Nanobody variants against a chromosome replication initiation inhibitor protein

Target, the chromosome replication initiation inhibitor protein or a domain of it: MRAGFKKINTFLMVVETGSFEEAAKRLYITPSAVSLRLSSLENEVGEKLILRRRPCVPTAKGEIFYQYALALREVKLQLDNAFNSKAADDK

Starting nanobody (VHH): EVQLVESGGRLVRTGGSLRLSCAASGYTVSYYGHGWFRQAPGKEREVVAAISGIGGKTWYADSVKGRFTISRDNAKNTVYLQMNSLKPEDTAVYYCARGVMYRSRGGYRVRALYWGQGTQVTVSS

The two are predicted to dock like this:
Amino acid sequence: MRAGFKKINTFLMVVETGSFEEAAKRLYITPSAVSLRLSSLENEVGEKLILRRRPCVPTAKGEIFYQYALALREVKLQLDNAFNSKAADDK
Amino acid sequence: EVQLVESGGRLVRTGGSLRLSCAASGYTVSYYGHGWFRQAPGKEREVVAAISGIGGKTWYADSVKGRFTISRDNAKNTVYLQMNSLKPEDTAVYYCARGVMYRSRGGYRVRALYWGQGTQVTVSS
């Protein structure tokens, strides 16, 4: 399921920055696209993961999801480094 | 409702040891990341130790590495900070926090989402 990495990475960025706008900047997409990815992810998971406030914070389920999502991103980076070491322009 | 209550802060002599406790209520500690922060007078609050929820991975600031140990007791729903070889520079208000521990440039950071009220640790010469 390839679509999972884009949505999961978007979620990670929102949690880590606390901002849809800052996450959008770091991902080179619009804030609307960030919002759509997060809503789609929440629908797939069946849980609300982010509270929309200033700053954004994860829900309790969002905190749990974050820990697994972080592990997935780390393994993905290791995989990319092992087979396509020239990831100079990703992210 | 989520609550974090620190205890155990007191006056100790240089070279002494002290264990801080963070009693959590309203949630199960093993599912969440936690950190111990401290704030000395006139300084910014800084993270000194953190533990992840999943895997129980720990991290320590260089200034306390080898002297401080973060741990948790899931049966008591409590997070601990064991502080050994205390120095006057360790004097601060210590705060327990629940939050997310994540990788950043050259290390780990903690984004604290819930805070306790703090406990004073004073290390005398």

The site is mostly helical. It runs along target residues A60 to R73, takes in V14 to E16 from another helix, and extends onto the loop from P55 to P58. Numbering is sequential along each chain and follows no antibody scheme. Every structure here is computed, and each verdict on binding is a prediction drawn from a modeled interface, not a measurement.

In the starting design, binder Y31 in CDR1 and G53 and I54 in CDR2 make backbone hydrogen bonds to target Q67. Binder Y32 lies against target A60, E63 and I64, and binder I54 against target Q67 and Y68. In the binder's CDR3, R98 forms a salt bridge with target E63, and R111 hydrogen-bonds to the target backbone at V15 and C56. The same loop sets V100 against target V15 and Y66, Y102 against target E16, and L113 against target V57, P58 and E63.

Round 1 changes the binder by Y32W, and what follows is a predicted impairment of binding. The tyrosine rests on target A60, E63 and I64, while the tryptophan variant cannot be placed with confidence. The larger double ring may be too bulky for this patch of helix. The starting design remains the incumbent, the best design so far and the basis for the next mutation.

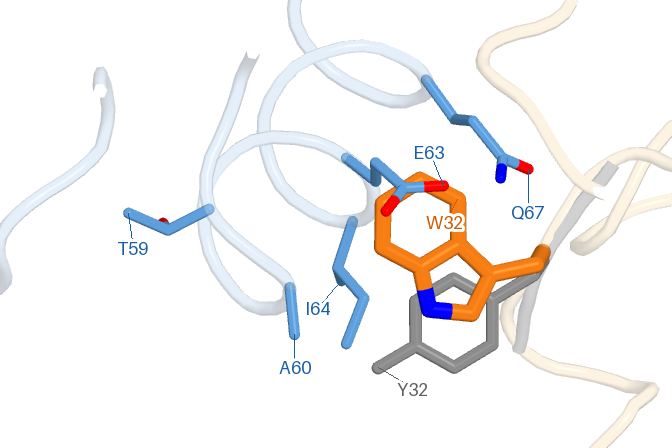
Y32W laid onto the earlier pose near target A60, E63 and I64, with the old side chain gray, the new one orange and target residues blue. The close-ups each come from a single predicted structure, whose polar contacts are dashed; the description keeps to bonds found in a majority of the models.

Round 2 assesses G55F, and the predicted verdict is beneficial. Glycine at this CDR2 position has no consistent contact with the target, whereas phenylalanine lies against target Q67, Y68 and A71. The ring probably helps by covering helix surface that glycine leaves open. G55F is carried forward.

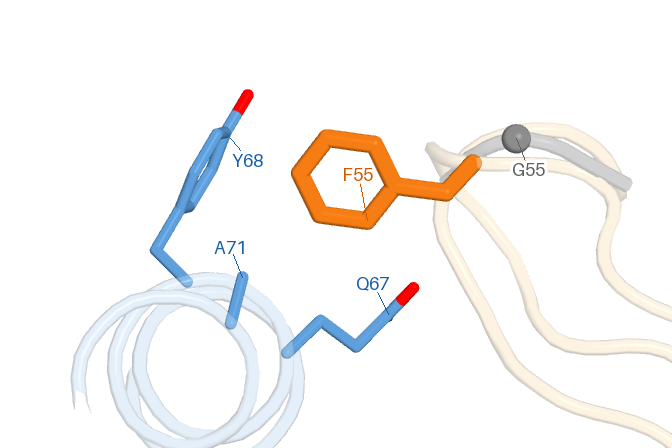
G55F beside target Q67, Y68 and A71.

When R111T is modeled in round 3, the complex is strongly destabilized. Arginine reaches the target backbone at V15 and C56, and with threonine the binder has no reliable pose. A short, branched side chain presumably cannot span the distance to make those hydrogen bonds. The incumbent keeps R111.

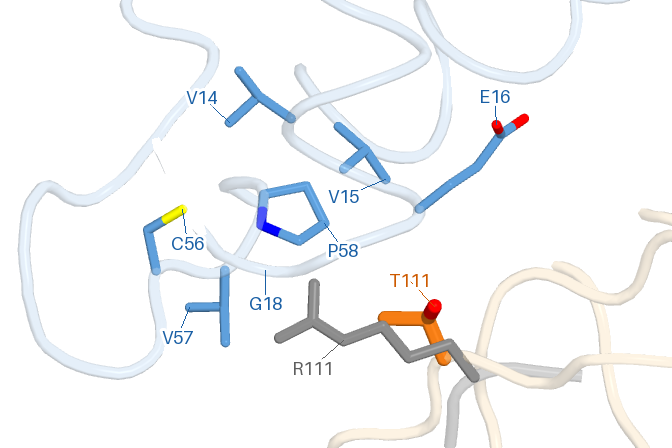
R111T laid onto the earlier pose near target V15, E16, C56 and V57.

Round 4 introduces G99N in CDR3, and predicted binding falls sharply. The glycine only grazes target E63, and the asparagine variant's placement is uncertain. With so little contact to lose, the cause may be a lack of room for a side chain, or a loop shape that needs glycine. The mutation is dropped.

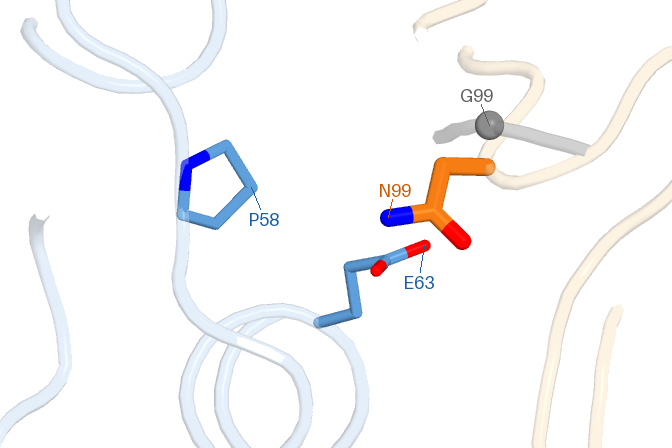
G99N laid onto the earlier pose near target P58 and E63.

Round 5 tests Y32R, and the computed verdict is strongly detrimental. The ring that covers target A60, E63 and I64 is gone, and no dependable pose emerges. Arginine might seem a natural partner for the acidic E63, but a flexible, charged chain is probably a poor match for the alanine and isoleucine beside it. The incumbent stands.

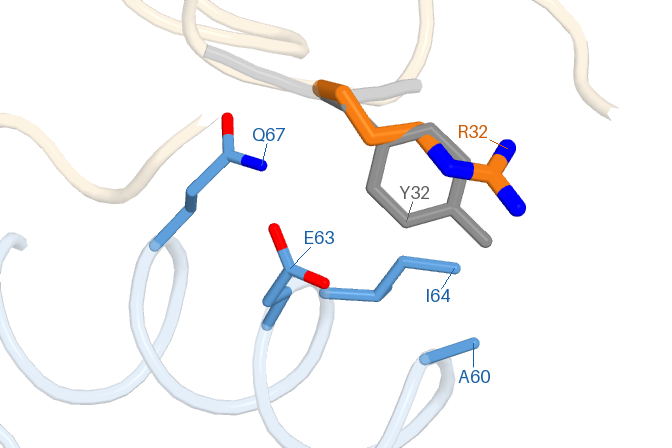
Y32R laid onto the earlier pose near target A60, E63, I64 and Q67.

With Y114G in round 6, the modeled complex is much less stable. This CDR3 tyrosine has only marginal contact with target E63, yet without it the binder cannot be positioned reliably. Target contacts do not explain so large a loss, and the ring may instead support the binder's own loop. Y114 stays.

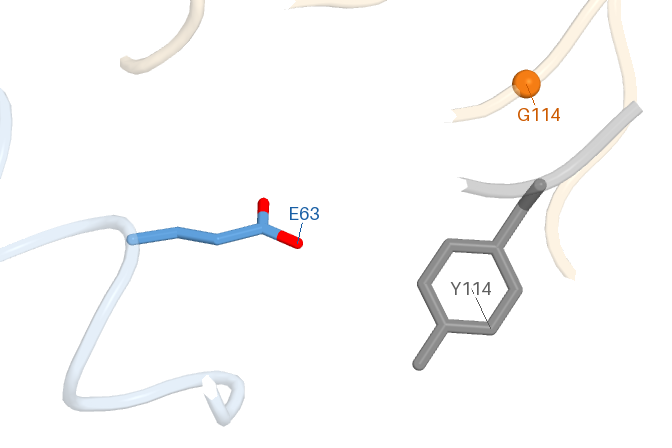
Y114G beside target E63.

Round 7 changes CDR2 by S52Q, and a large enhancement of predicted binding follows. Serine brushes target Q67, and glutamine brushes both Q67 and L70. Such light contacts do not account for the size of the gain, though the longer polar side chain may help settle CDR2 against the helix. S52Q joins G55F in the incumbent.

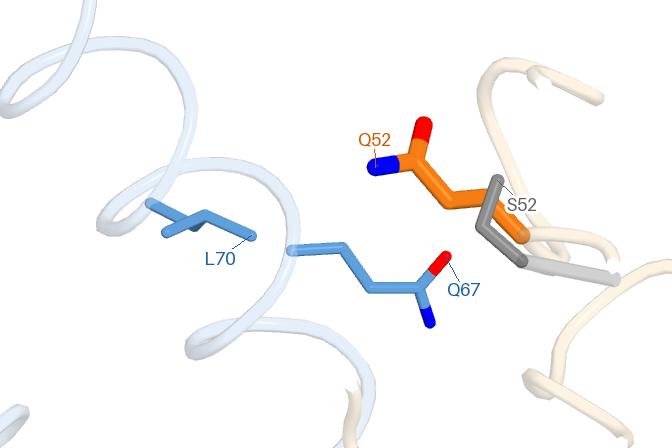
S52Q beside target Q67 and L70.

Round 8 pairs Y31D with Y32F, and the predicted verdict is beneficial. Binder D31 keeps the backbone hydrogen bond to target Q67, and binder F32 covers target A60, E63 and I64 as the tyrosine does. Nearby, binder I54 gains contact with target I64. The hydroxyl at position 32 appears unnecessary for that packing, but neither mutation is tested alone, so the credit belongs to the pair. Both are carried forward.

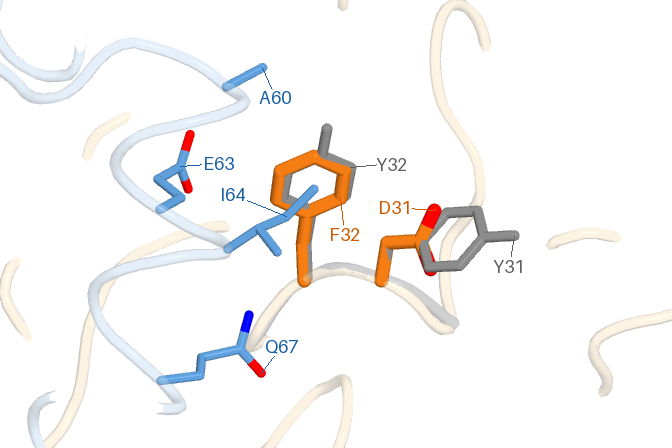
Y31D and Y32F beside target A60, E63, I64 and Q67.

When round 9 models R111W, the complex is greatly destabilized. Tryptophan leans on target P55 but gives up the hydrogen bonds to the target backbone at V15 and C56. Binder V100 picks up target E63 and binder Y102 picks up target Y66, yet the added packing does not appear to replace arginine's polar bonds. The incumbent is unchanged.

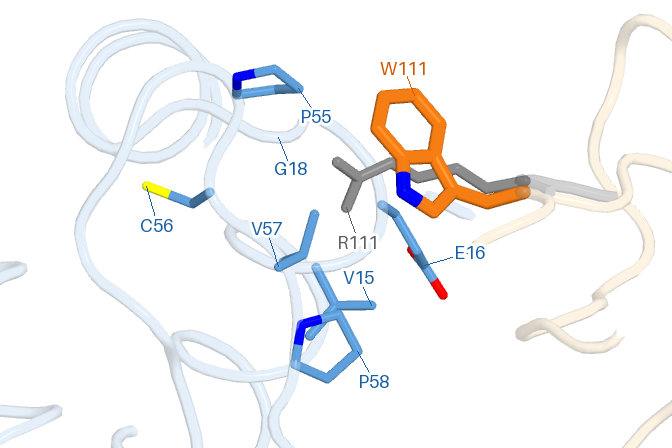
R111W near target V15, P55, C56 and V57.

Round 10 makes I54Q and R111Y together, and predicted binding is severely impaired. Binder I54 contacts target I64, Q67 and Y68 and has a backbone hydrogen bond to Q67, while glutamine retains only the Y68 contact. Binder Y111 lies on target V57 and P58 without arginine's hydrogen bonds. Binder D31 also loses its bond to target Q67, and binder V100 parts from target V15. Both ends of the interface suffer, so the blame cannot be divided, and neither mutation is kept.

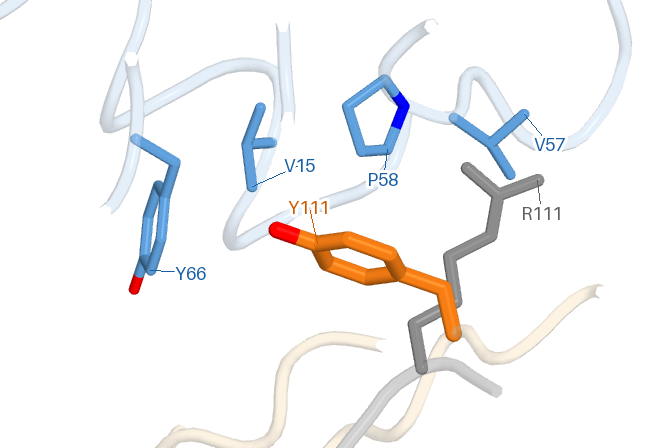
R111Y near target V15, V57, P58 and Y66, with the old binder laid onto the new pose.

Round 11 combines F55G with L113F, and the computed verdict is strongly detrimental. Returning binder position 55 to glycine removes its packing against target Q67, Y68 and A71, and binder I54 loses target I64. Binder F113 meets the same target residues as leucine: V57, P58 and E63. Round 2 suggests that losing F55 explains at least part of the drop, leaving the effect of L113F alone unknown. Both are discarded.

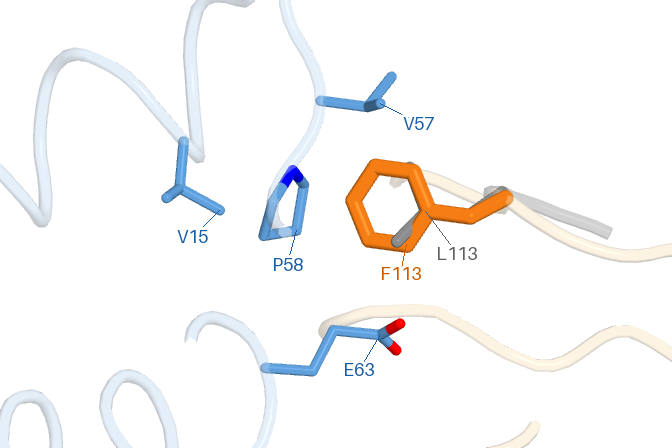
L113F near target V15, V57, P58 and E63.

With R111M in round 12, the modeled complex is destabilized. Methionine rests against target E16, and binder V100 trades its contact with target V15 for one with E63. The loss is milder than with threonine or tryptophan, perhaps because methionine is long and flexible like arginine. It still cannot donate hydrogen bonds to the target backbone at V15 and C56, and R111 stays.

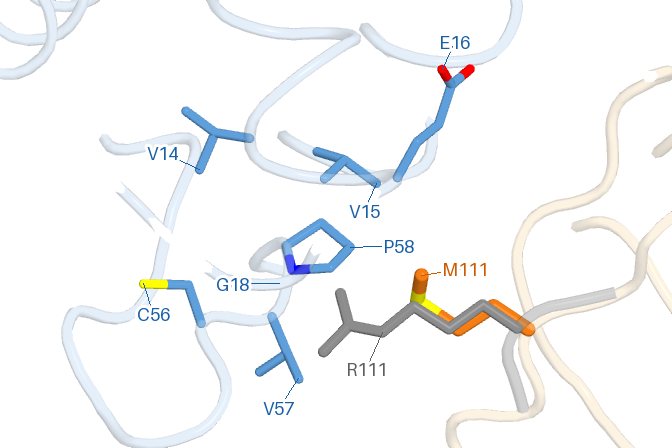
R111M near target V15, E16 and C56.

Round 13 changes the binder by F32G, and predicted binding drops steeply. Packing against target A60, E63 and I64 gives way to faint contact with E63 and Q67. Binder D31 gains target I64, but binder D31 and I54 both lose their backbone hydrogen bonds to target Q67, and binder F55 loses its contact there too. The ring at position 32 therefore seems to help seat both CDR1 and CDR2. The incumbent keeps it.

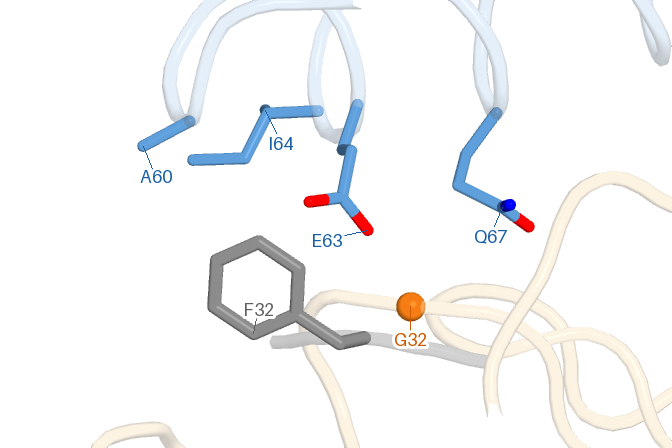
F32G beside target A60, E63, I64 and Q67.

Round 14 evaluates V100M in CDR3, and the predicted verdict is detrimental. Methionine keeps valine's contacts with target V15 and Y66 and adds P58, so the contacts alone do not explain the loss. A compact, branched valine may fit this space with less strain than a longer chain. V100 is retained.

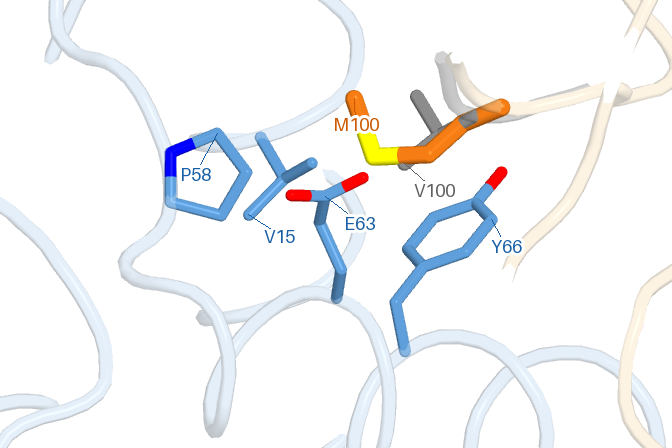
V100M near target V15, P58, E63 and Y66.

When G99N and M101V are modeled together in round 15, the complex is strongly destabilized. Binder position 99 loses its slight contact with target E63, while position 101 skims target Y66 and L70 with either side chain. G99N is already very damaging alone in round 4, which makes it the likelier cause, although M101V is never isolated. Neither is carried forward.

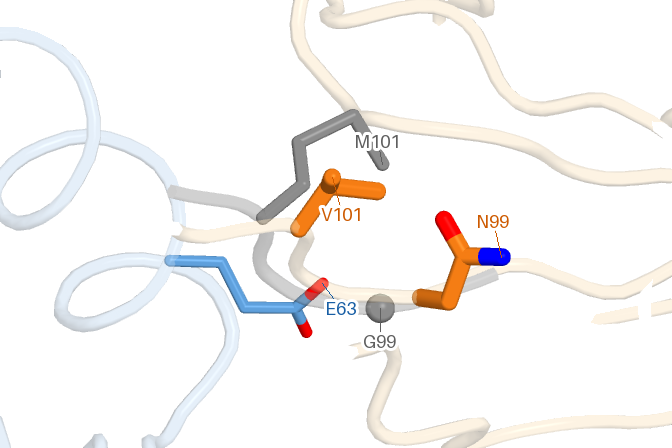
G99N and M101V near target E63.

Round 16 introduces Q52L, and the result is an impairment of predicted binding. Glutamine lightly touches target Q67 and L70, whereas leucine makes no lasting target contact. Since glutamine outranks both the small, polar serine and the nonpolar leucine, the position may need reach and polarity together. Q52 stays.

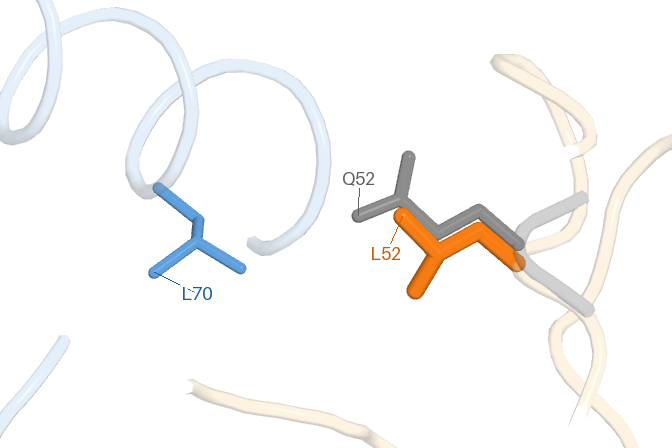
Q52L beside target L70.

The best design overall is the incumbent from round 8, carrying Y31D, Y32F, S52Q and G55F. Its predicted binding is far better than that of the starting design, and its interface is modeled with confidence.

Its sequence: EVQLVESGGRLVRTGGSLRLSCAASGYTVSDFGHGWFRQAPGKEREVVAAIQGIFGKTWYADSVKGRFTISRDNAKNTVYLQMNSLKPEDTAVYYCARGVMYRSRGGYRVRALYWGQGTQVTVSS

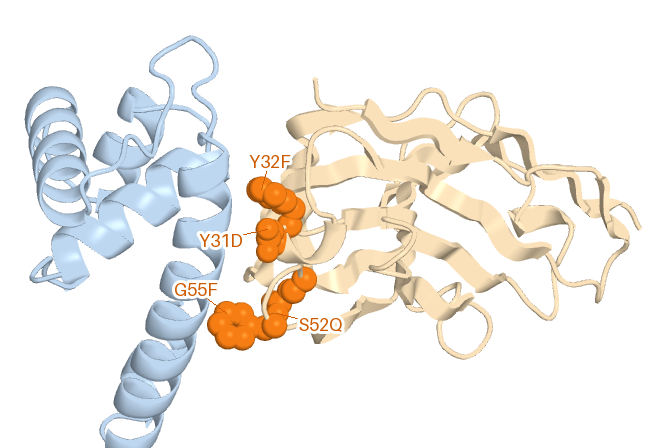
The whole final complex, with the target pale blue, the binder pale orange and the side chains that differ from the start as orange spheres.

Along the target helix from A60 to A71, the predictions favor nonpolar packing around a set of backbone hydrogen bonds to target Q67, made by binder positions 31, 53 and 54. Binder position 32 suits a single aromatic ring, with phenylalanine alongside D31 the best combination tried. Binder I54 and F55 continue that cover over target I64, Y68 and A71, and glutamine is preferred at binder position 52 despite its light contact.

In CDR3, the predictions favor arginine at 111, whose long side chain donates hydrogen bonds to the target backbone at V15 and C56, and a compact valine at 100 against target V15 and Y66. The best design also keeps binder R98 paired with target E63, binder Y102 on target E16 and L70, and binder L113 on target V57, P58 and E63, though none of these is varied alone.

On the binder, the predictions argue against tryptophan, arginine or glycine at 32, glycine at 55, serine or leucine at 52, methionine at 100, and trading R111's hydrogen bonds for packing. They also favor leaving G99 and Y114 in place, since both are costly to replace even though they hardly meet the target.